# Refining an antibody against a lipoyl-binding domain

Our target was a lipoyl-binding domain-containing protein from Alphaproteobacteria: MPIEIIMPKVDMDMDSGKLIAWHVGEGGKVEKGAPLFDIETDKAAMEIEAEADGHVHHRVAEGTVVPIGQPVAWLYAEGEAVGPPPTAAPAGSAGRGPV

Our starting binder was this antibody Fv: VH: EVQLVESGGGLVQPGGSLRLSCAASGFTFSDYNMHWVRQAPGKGLEWVARIYIFYRKTRYADSVKGRFTISADTSKNTAYLQMNSLRAEDTAVYYCARDDYTYESRRRDLAYWGQGTLVTVSS VL: DIQMTQSPSSLSASVGDRVTITCRASQDIFRPGKNRLAWYQQKPGKAPKLLIYWGSTLQSGVPSRFSGSGSGTDFTLTISSLQPEDFATYYCQQYLRLPWTFGQGTKVEIK

Here is the predicted structure of the unmutated complex.
């Protein structure tokens, strides 16, 4: 339902990036192509743009180092209900309920 | 003393190709981002393309997408604009410009400009 | 795309006059905490020169008679005491969202 916003791979040698600034507040509206956040590697900074229109929720804190491909926030459509951060089921999980 | 020097402009027929160069000096080339901005005779300014030099990530204006390619050669401190399938409306002075976006400064305004090179697309 | 509209298209003024030029963005360009707006000066046959960034911050080396004001969608460039070297065309530009867009320009003529 919401679009996952990930730490992108912008360099061949990159394992992770640091999210250094958000351009939109928690729950804030962003338009496709507008700046969403800045990242830093040990080599250079880059501004990351929104891939779609929407409202940004569950932003990681500025200064957080995030592995490539891991979520930094989620993008919700206008009027889409905002719940807890979406999660993927753990790989190899036995599907344990409450123990 | 940041310096940007464009070259490669000239007269070309419609449908032709031309490559512009932007030689850069006075800064660490790969740390910065380069833009091309054009100005048709007697008209205003139009942004054309941007490259994040280190990451080689590019963006284009819709009017040139698929016809123009921005690139950079860090061994020569030079950015390029390859222009294919040229049209009369591409006639303009082409400026290269550098923004001030780094990990320390996050300014995206165009603080430094070359003097421009004229491209004329005419039969 | 964000459209930038300048007013007036041209003006004539005398040395020493206070000159104001306005610029309107088609949508709010304040993000985060800063207006993503620049002002440029361009003289005939020359490249544009940055005067103001972030809406109101004076670029290094630019005379203090230039100032920028406004926020959100409405911006003003002011020249407090026009000098002979200020004969030029002035452009506003948004740098919030690609494509970067410029106003159509305001030509300032000195009598």

The site centred on target residues Asp38 to Glu49, where acidic side chains flank a nonpolar stretch, Ala44 to Met46. It also took in Val10, Asp11, His23 and the loop around Pro35.

Antibody residues carry HC or LC for heavy or light chain, target residues have no prefix, and numbering is sequential along each chain. Every structure and change in binding came from computation, not measurement. Each step started from the baseline, the best design so far.

## HC Y55N

The HC Y55N mutant was expected to bind less avidly than the baseline. In CDR-H2, the tyrosine had rested against Val10, Asp11, Ala44 and Met46, hydrogen-bonding to Thr41 and the Ala44 backbone. Asparagine offered only a bond to the Val10 backbone, apparently too little to replace the ring. Tyrosine stayed.

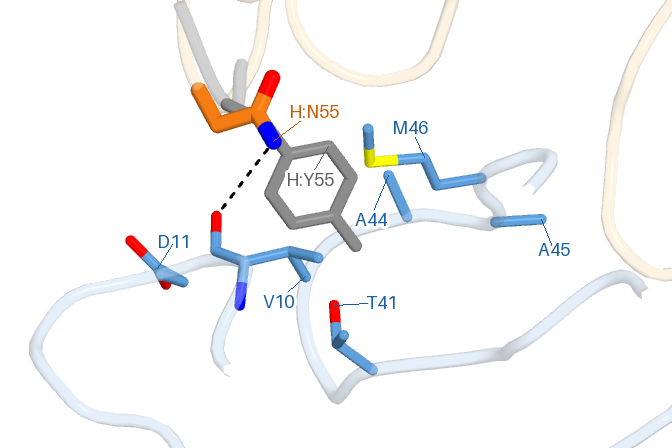
HC Y55N, old side chain gray and new orange, with target residues including Val10, Thr41 and Met46 in blue. These views use one predicted model apiece and draw its polar contacts as dashes; the text goes by what most predictions agree on, which may be fewer bonds.

## HC Y103R

Against the baseline, HC Y103R won on predicted binding. This CDR-H3 tyrosine had simply leaned on Glu40. Arginine added a salt bridge there, reached Asp42 and Ala44, and hydrogen-bonded to the Thr41 and Asp42 backbones. A long, positive side chain seemed to suit this acidic turn, and it was carried forward.

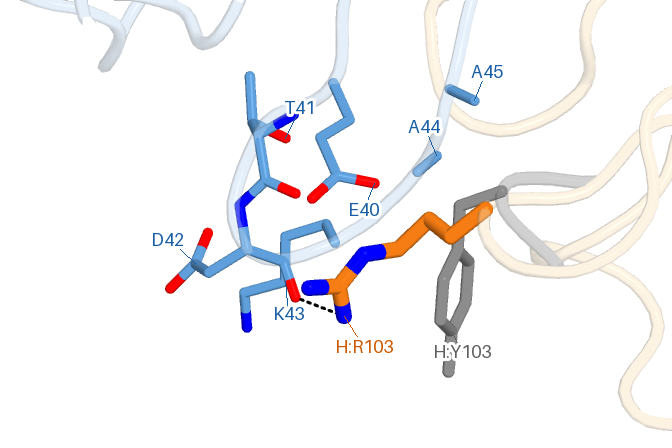
HC Y103R beside Glu40, Thr41 and Asp42.

## HC Y52A, K57T and R59A

Predicted affinity with HC Y52A, K57T and R59A fell sharply, and the baseline stood. HC Tyr52 and HC Lys57 had covered Met46, the tyrosine also bonding to the Glu47 backbone, while HC Arg59 had paired with Glu49. The variant could not be placed reliably on the target, so its contacts were unknown.

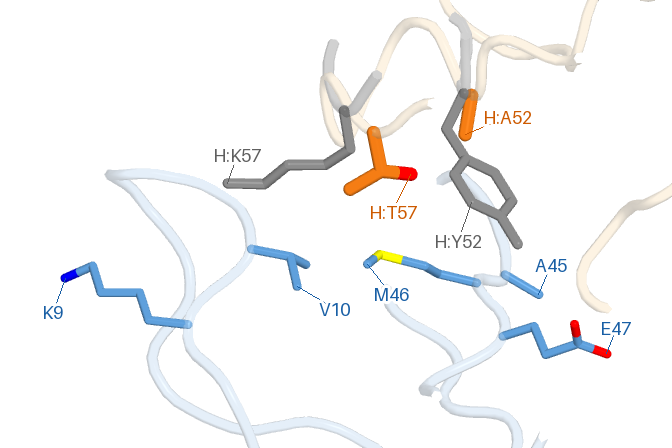
HC Y52A and K57T near Met46 and Glu47.

## HC F54H and Y55F

Bearing HC F54H and Y55F, the antibody was modelled to bind more strongly, and both joined the baseline. Histidine kept its predecessor's contact with Lys43 and Ala44 and hydrogen-bonded to Asp11. HC Phe55 lost tyrosine's hydrogen bonds but preserved its packing, suggesting the ring mattered more than the hydroxyl. Neither substitution could be credited alone.

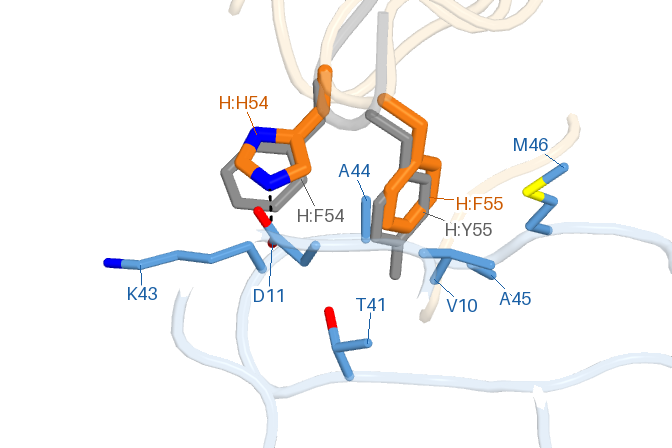
HC F54H and Y55F among Asp11, Thr41, Ala44 and Met46.

## HC Y101N

For HC Y101N, the direction of predicted binding was steeply downward. This CDR-H3 tyrosine had lain across Asp38, Ala45, Met46 and Glu47, hydrogen-bonding to Asp38 and the Met46 backbone. Asparagine only grazed that surface, probably too short to cover it, and was dropped.

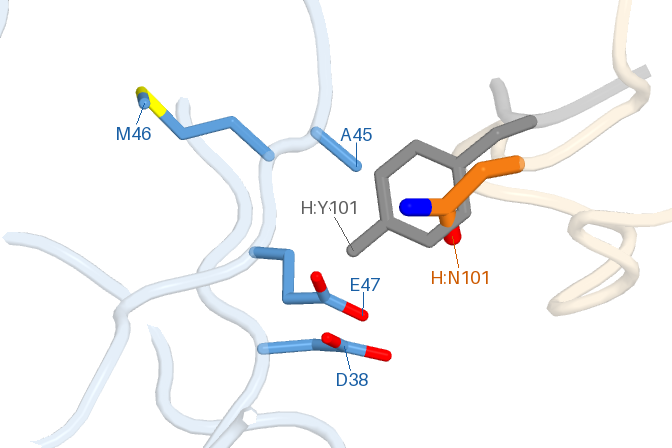
HC Y101N facing Asp38 and Ala45 to Glu47.

## HC R59P and LC L96K

The mutant with HC R59P and LC L96K was expected to bind far less avidly, so neither was kept. Proline removed the Glu49 salt bridge and may have strained the backbone. In CDR-L3, lysine scarcely reached Pro35, a nonpolar partner for the original leucine. Either loss could have contributed.

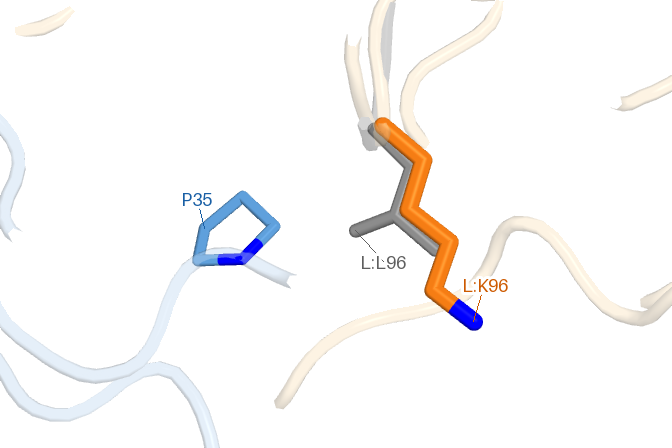
LC L96K beside Pro35.

## HC H54F and Y101F

Together, HC H54F and Y101F roughly tied with the baseline on predicted binding and were not adopted. HC Phe54 traded the Asp11 hydrogen bond for packing. HC Phe101 lost its bonds to Asp38 and Met46 but still covered them and Ala45. Aromatic packing seemed largely sufficient, though opposing effects could have cancelled.

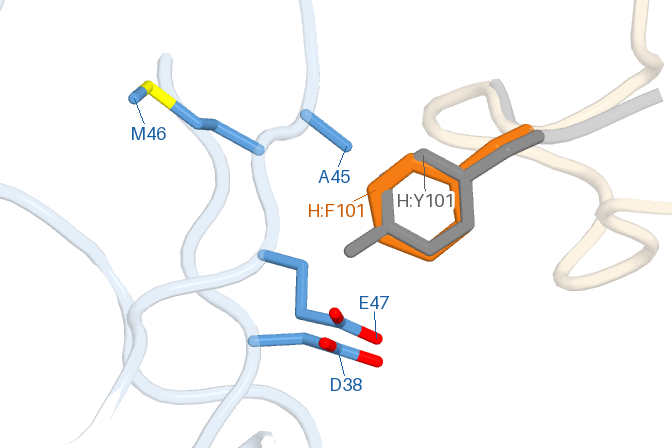
HC Y101F over Asp38, Ala45 and Met46.

## HC Y101F, HC R106S and LC L96Y

Predicted affinity went up with HC Y101F, HC R106S and LC L96Y, and all three entered the baseline. HC Phe101 retained tyrosine's packing without its hydrogen bonds, while serine gave up arginine's contact with Ile20. The larger LC Tyr96 spanned Ala34 as well as Pro35. Elsewhere, LC Arg36 gained contact with Pro35 and a salt bridge to Glu47. Which substitution drove the gain remained unresolved.

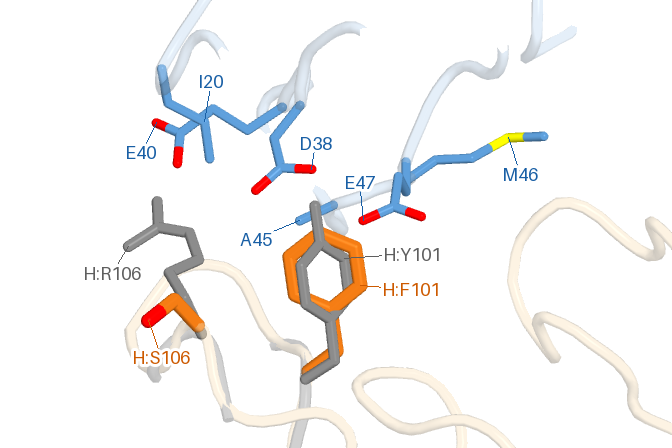
HC Y101F and R106S with Ile20, Asp38 and Met46.

## HC H54Y

Bearing HC H54Y, the antibody had essentially unchanged modelled binding strength. Tyrosine, like histidine, hydrogen-bonded to Asp11 and sat against Lys43 and Ala44. The two polar rings apparently did the same job, and histidine remained.

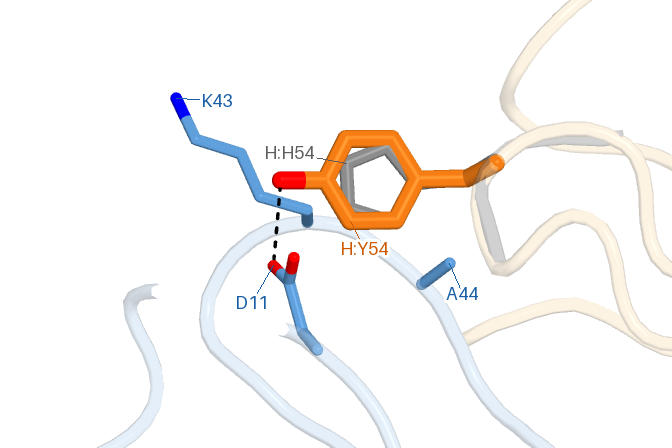
HC H54Y beside Asp11, Lys43 and Ala44.

## HC F101I

With HC F101I, computed binding moved downward. Isoleucine held Met46 and Glu47 but lost Asp38 and Ala45, and HC Arg108 lost its salt bridge to Asp38. Being hydrophobic was apparently not enough without a broad, flat ring. Phenylalanine stayed.

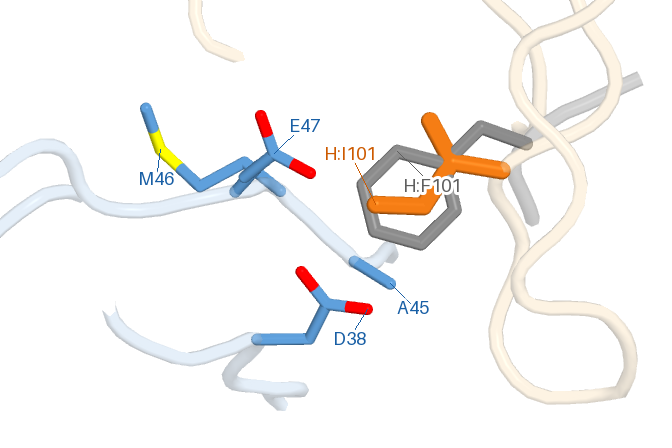
HC F101I facing Asp38 and Ala45 to Glu47.

## LC R31S

The LC R31S mutant was expected to bind much as the baseline did. This CDR-L1 arginine had contacted His23 and bonded to the Lys29 backbone, whereas serine merely brushed His23 and Pro35. Those arginine contacts seemed dispensable, but without a gain the baseline stood.

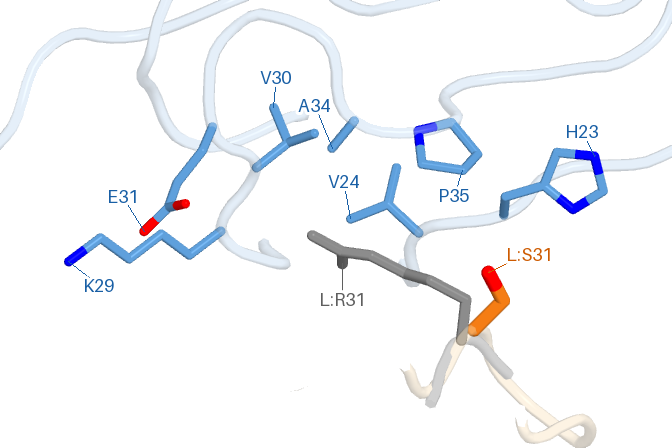
LC R31S near His23, Lys29 and Pro35.

## HC R103H, HC R108N and LC Y96W

Against the baseline, HC R103H, HC R108N and LC Y96W lost heavily on predicted binding and were discarded. Histidine replaced the Glu40 salt bridge with a hydrogen bond, and asparagine forfeited bridges to Asp38 and Glu47. Tryptophan still covered Ala34 and Pro35. Losing positive charge opposite these acids was a plausible cause, though no substitution was isolated.

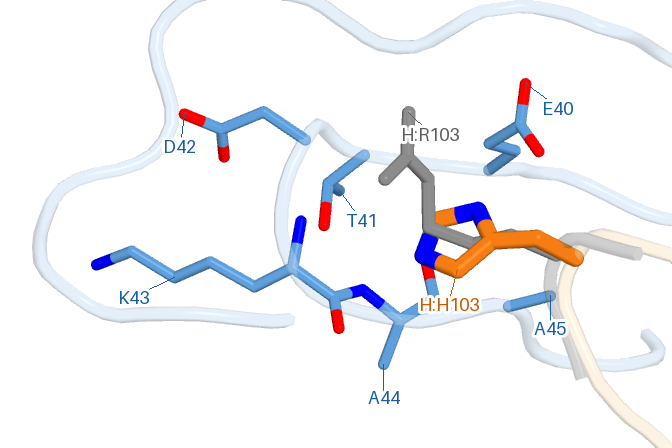
HC R103H beside Glu40, Lys43 and Ala44.

## LC P32T

Predicted affinity for LC P32T stayed about the same, and proline was retained. Threonine touched His23 just as proline had. Neighbouring contacts shuffled, perhaps offsetting one another: LC Arg36 released Pro35 and Glu47, while LC Arg31 reached Pro35 and hydrogen-bonded to His23.

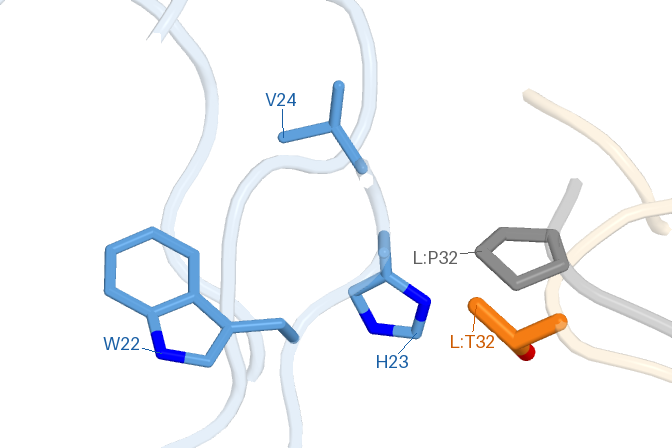
LC P32T near Trp22, His23 and Val24.

## HC T102I and LC R36P

Bearing HC T102I and LC R36P, the antibody was modelled to bind far less strongly, so the baseline held. Isoleucine, like threonine, only skimmed Ala45. Proline abolished arginine's Pro35 contact and Glu47 salt bridge, although LC Arg31 picked up both. Contacts therefore explained little; proline may have distorted CDR-L1, but isoleucine could also have contributed.

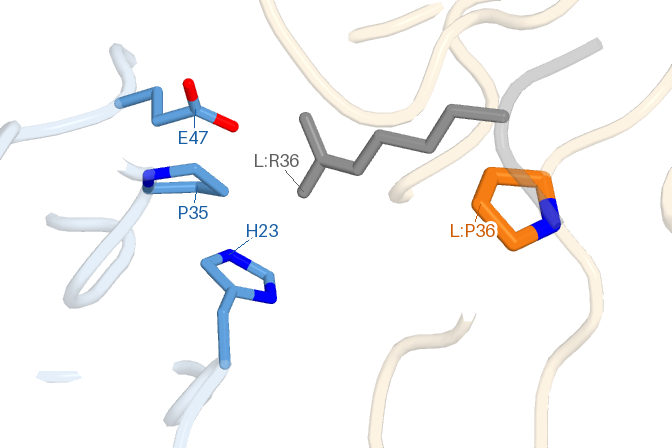
LC R36P with His23, Pro35 and Glu47.

## HC Y52S, HC T102W and LC R31F

For HC Y52S, HC T102W and LC R31F, predicted binding pointed sharply downward, and none was kept. No trustworthy arrangement of the complex emerged, so new contacts could not explain why. The earlier unplaceable variant had also lost HC Tyr52, hinting, without proof, that its hold on Met46 and Glu47 mattered.

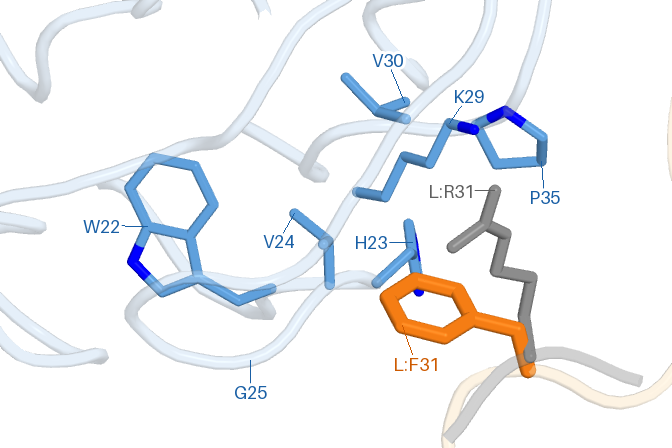
LC R31F, laid onto the earlier design's pose, near His23, Lys29 and Pro35.

## HC F55G

The HC F55G mutant was expected to bind far less avidly and was set aside. Phenylalanine had nestled among Val10, Asp11, Thr41 and Ala44 to Met46. Glycine hardly reached Val10 and Met46, probably leaving that space unfilled, consistent with the earlier loss from asparagine.

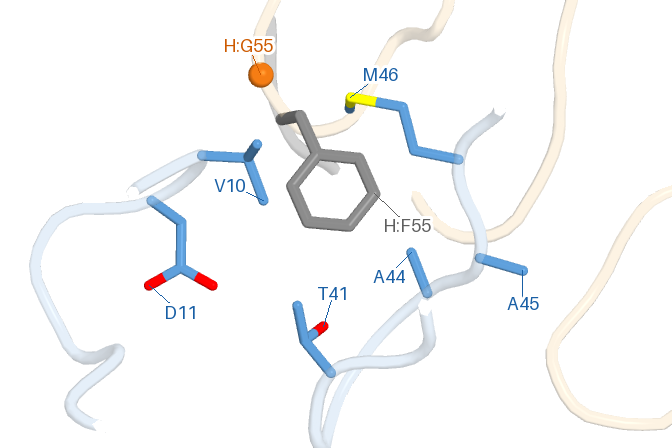
HC F55G among Val10, Thr41, Ala44 and Met46.

## What this target wants

The best design combined HC F54H, Y55F, Y101F, Y103R and R106S with LC L96Y. Its predicted binding far exceeded the starting design's, and its interface was modelled confidently.

Its sequence was: VH: EVQLVESGGGLVQPGGSLRLSCAASGFTFSDYNMHWVRQAPGKGLEWVARIYIHFRKTRYADSVKGRFTISADTSKNTAYLQMNSLRAEDTAVYYCARDDFTRESSRRDLAYWGQGTLVTVSS VL: DIQMTQSPSSLSASVGDRVTITCRASQDIFRPGKNRLAWYQQKPGKAPKLLIYWGSTLQSGVPSRFSGSGSGTDFTLTISSLQPEDFATYYCQQYYRLPWTFGQGTKVEIK

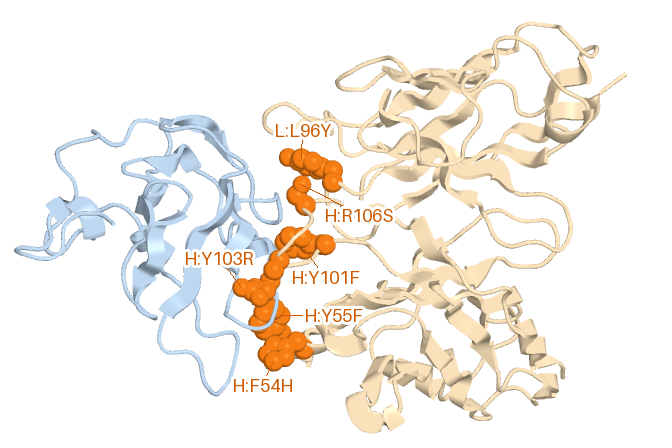
The final complex, target pale blue and binder pale orange, with side chains changed from the start as orange spheres.

The predictions favored aromatic rings at HC 55 and HC 101, covering the nonpolar stretch around Met46. Neither appeared to need a hydroxyl, but smaller replacements fared worse. HC 54 accepted several rings beside Asp11, and LC Tyr96 covered Ala34 and Pro35, though its own contribution was never isolated.

Opposite the acids, they favored arginine, most clearly at HC 103 facing Glu40. Combined substitutions also argued for keeping HC Arg108 by Asp38 and Glu47, HC Arg59 by Glu49, LC Arg36 by Glu47, and HC Tyr52 on Met46. LC 31 tolerated serine and LC 32 threonine. What the predictions warned against was shrinking the central rings and, more tentatively, exchanging those salt-bridging arginines for proline or other neutral residues.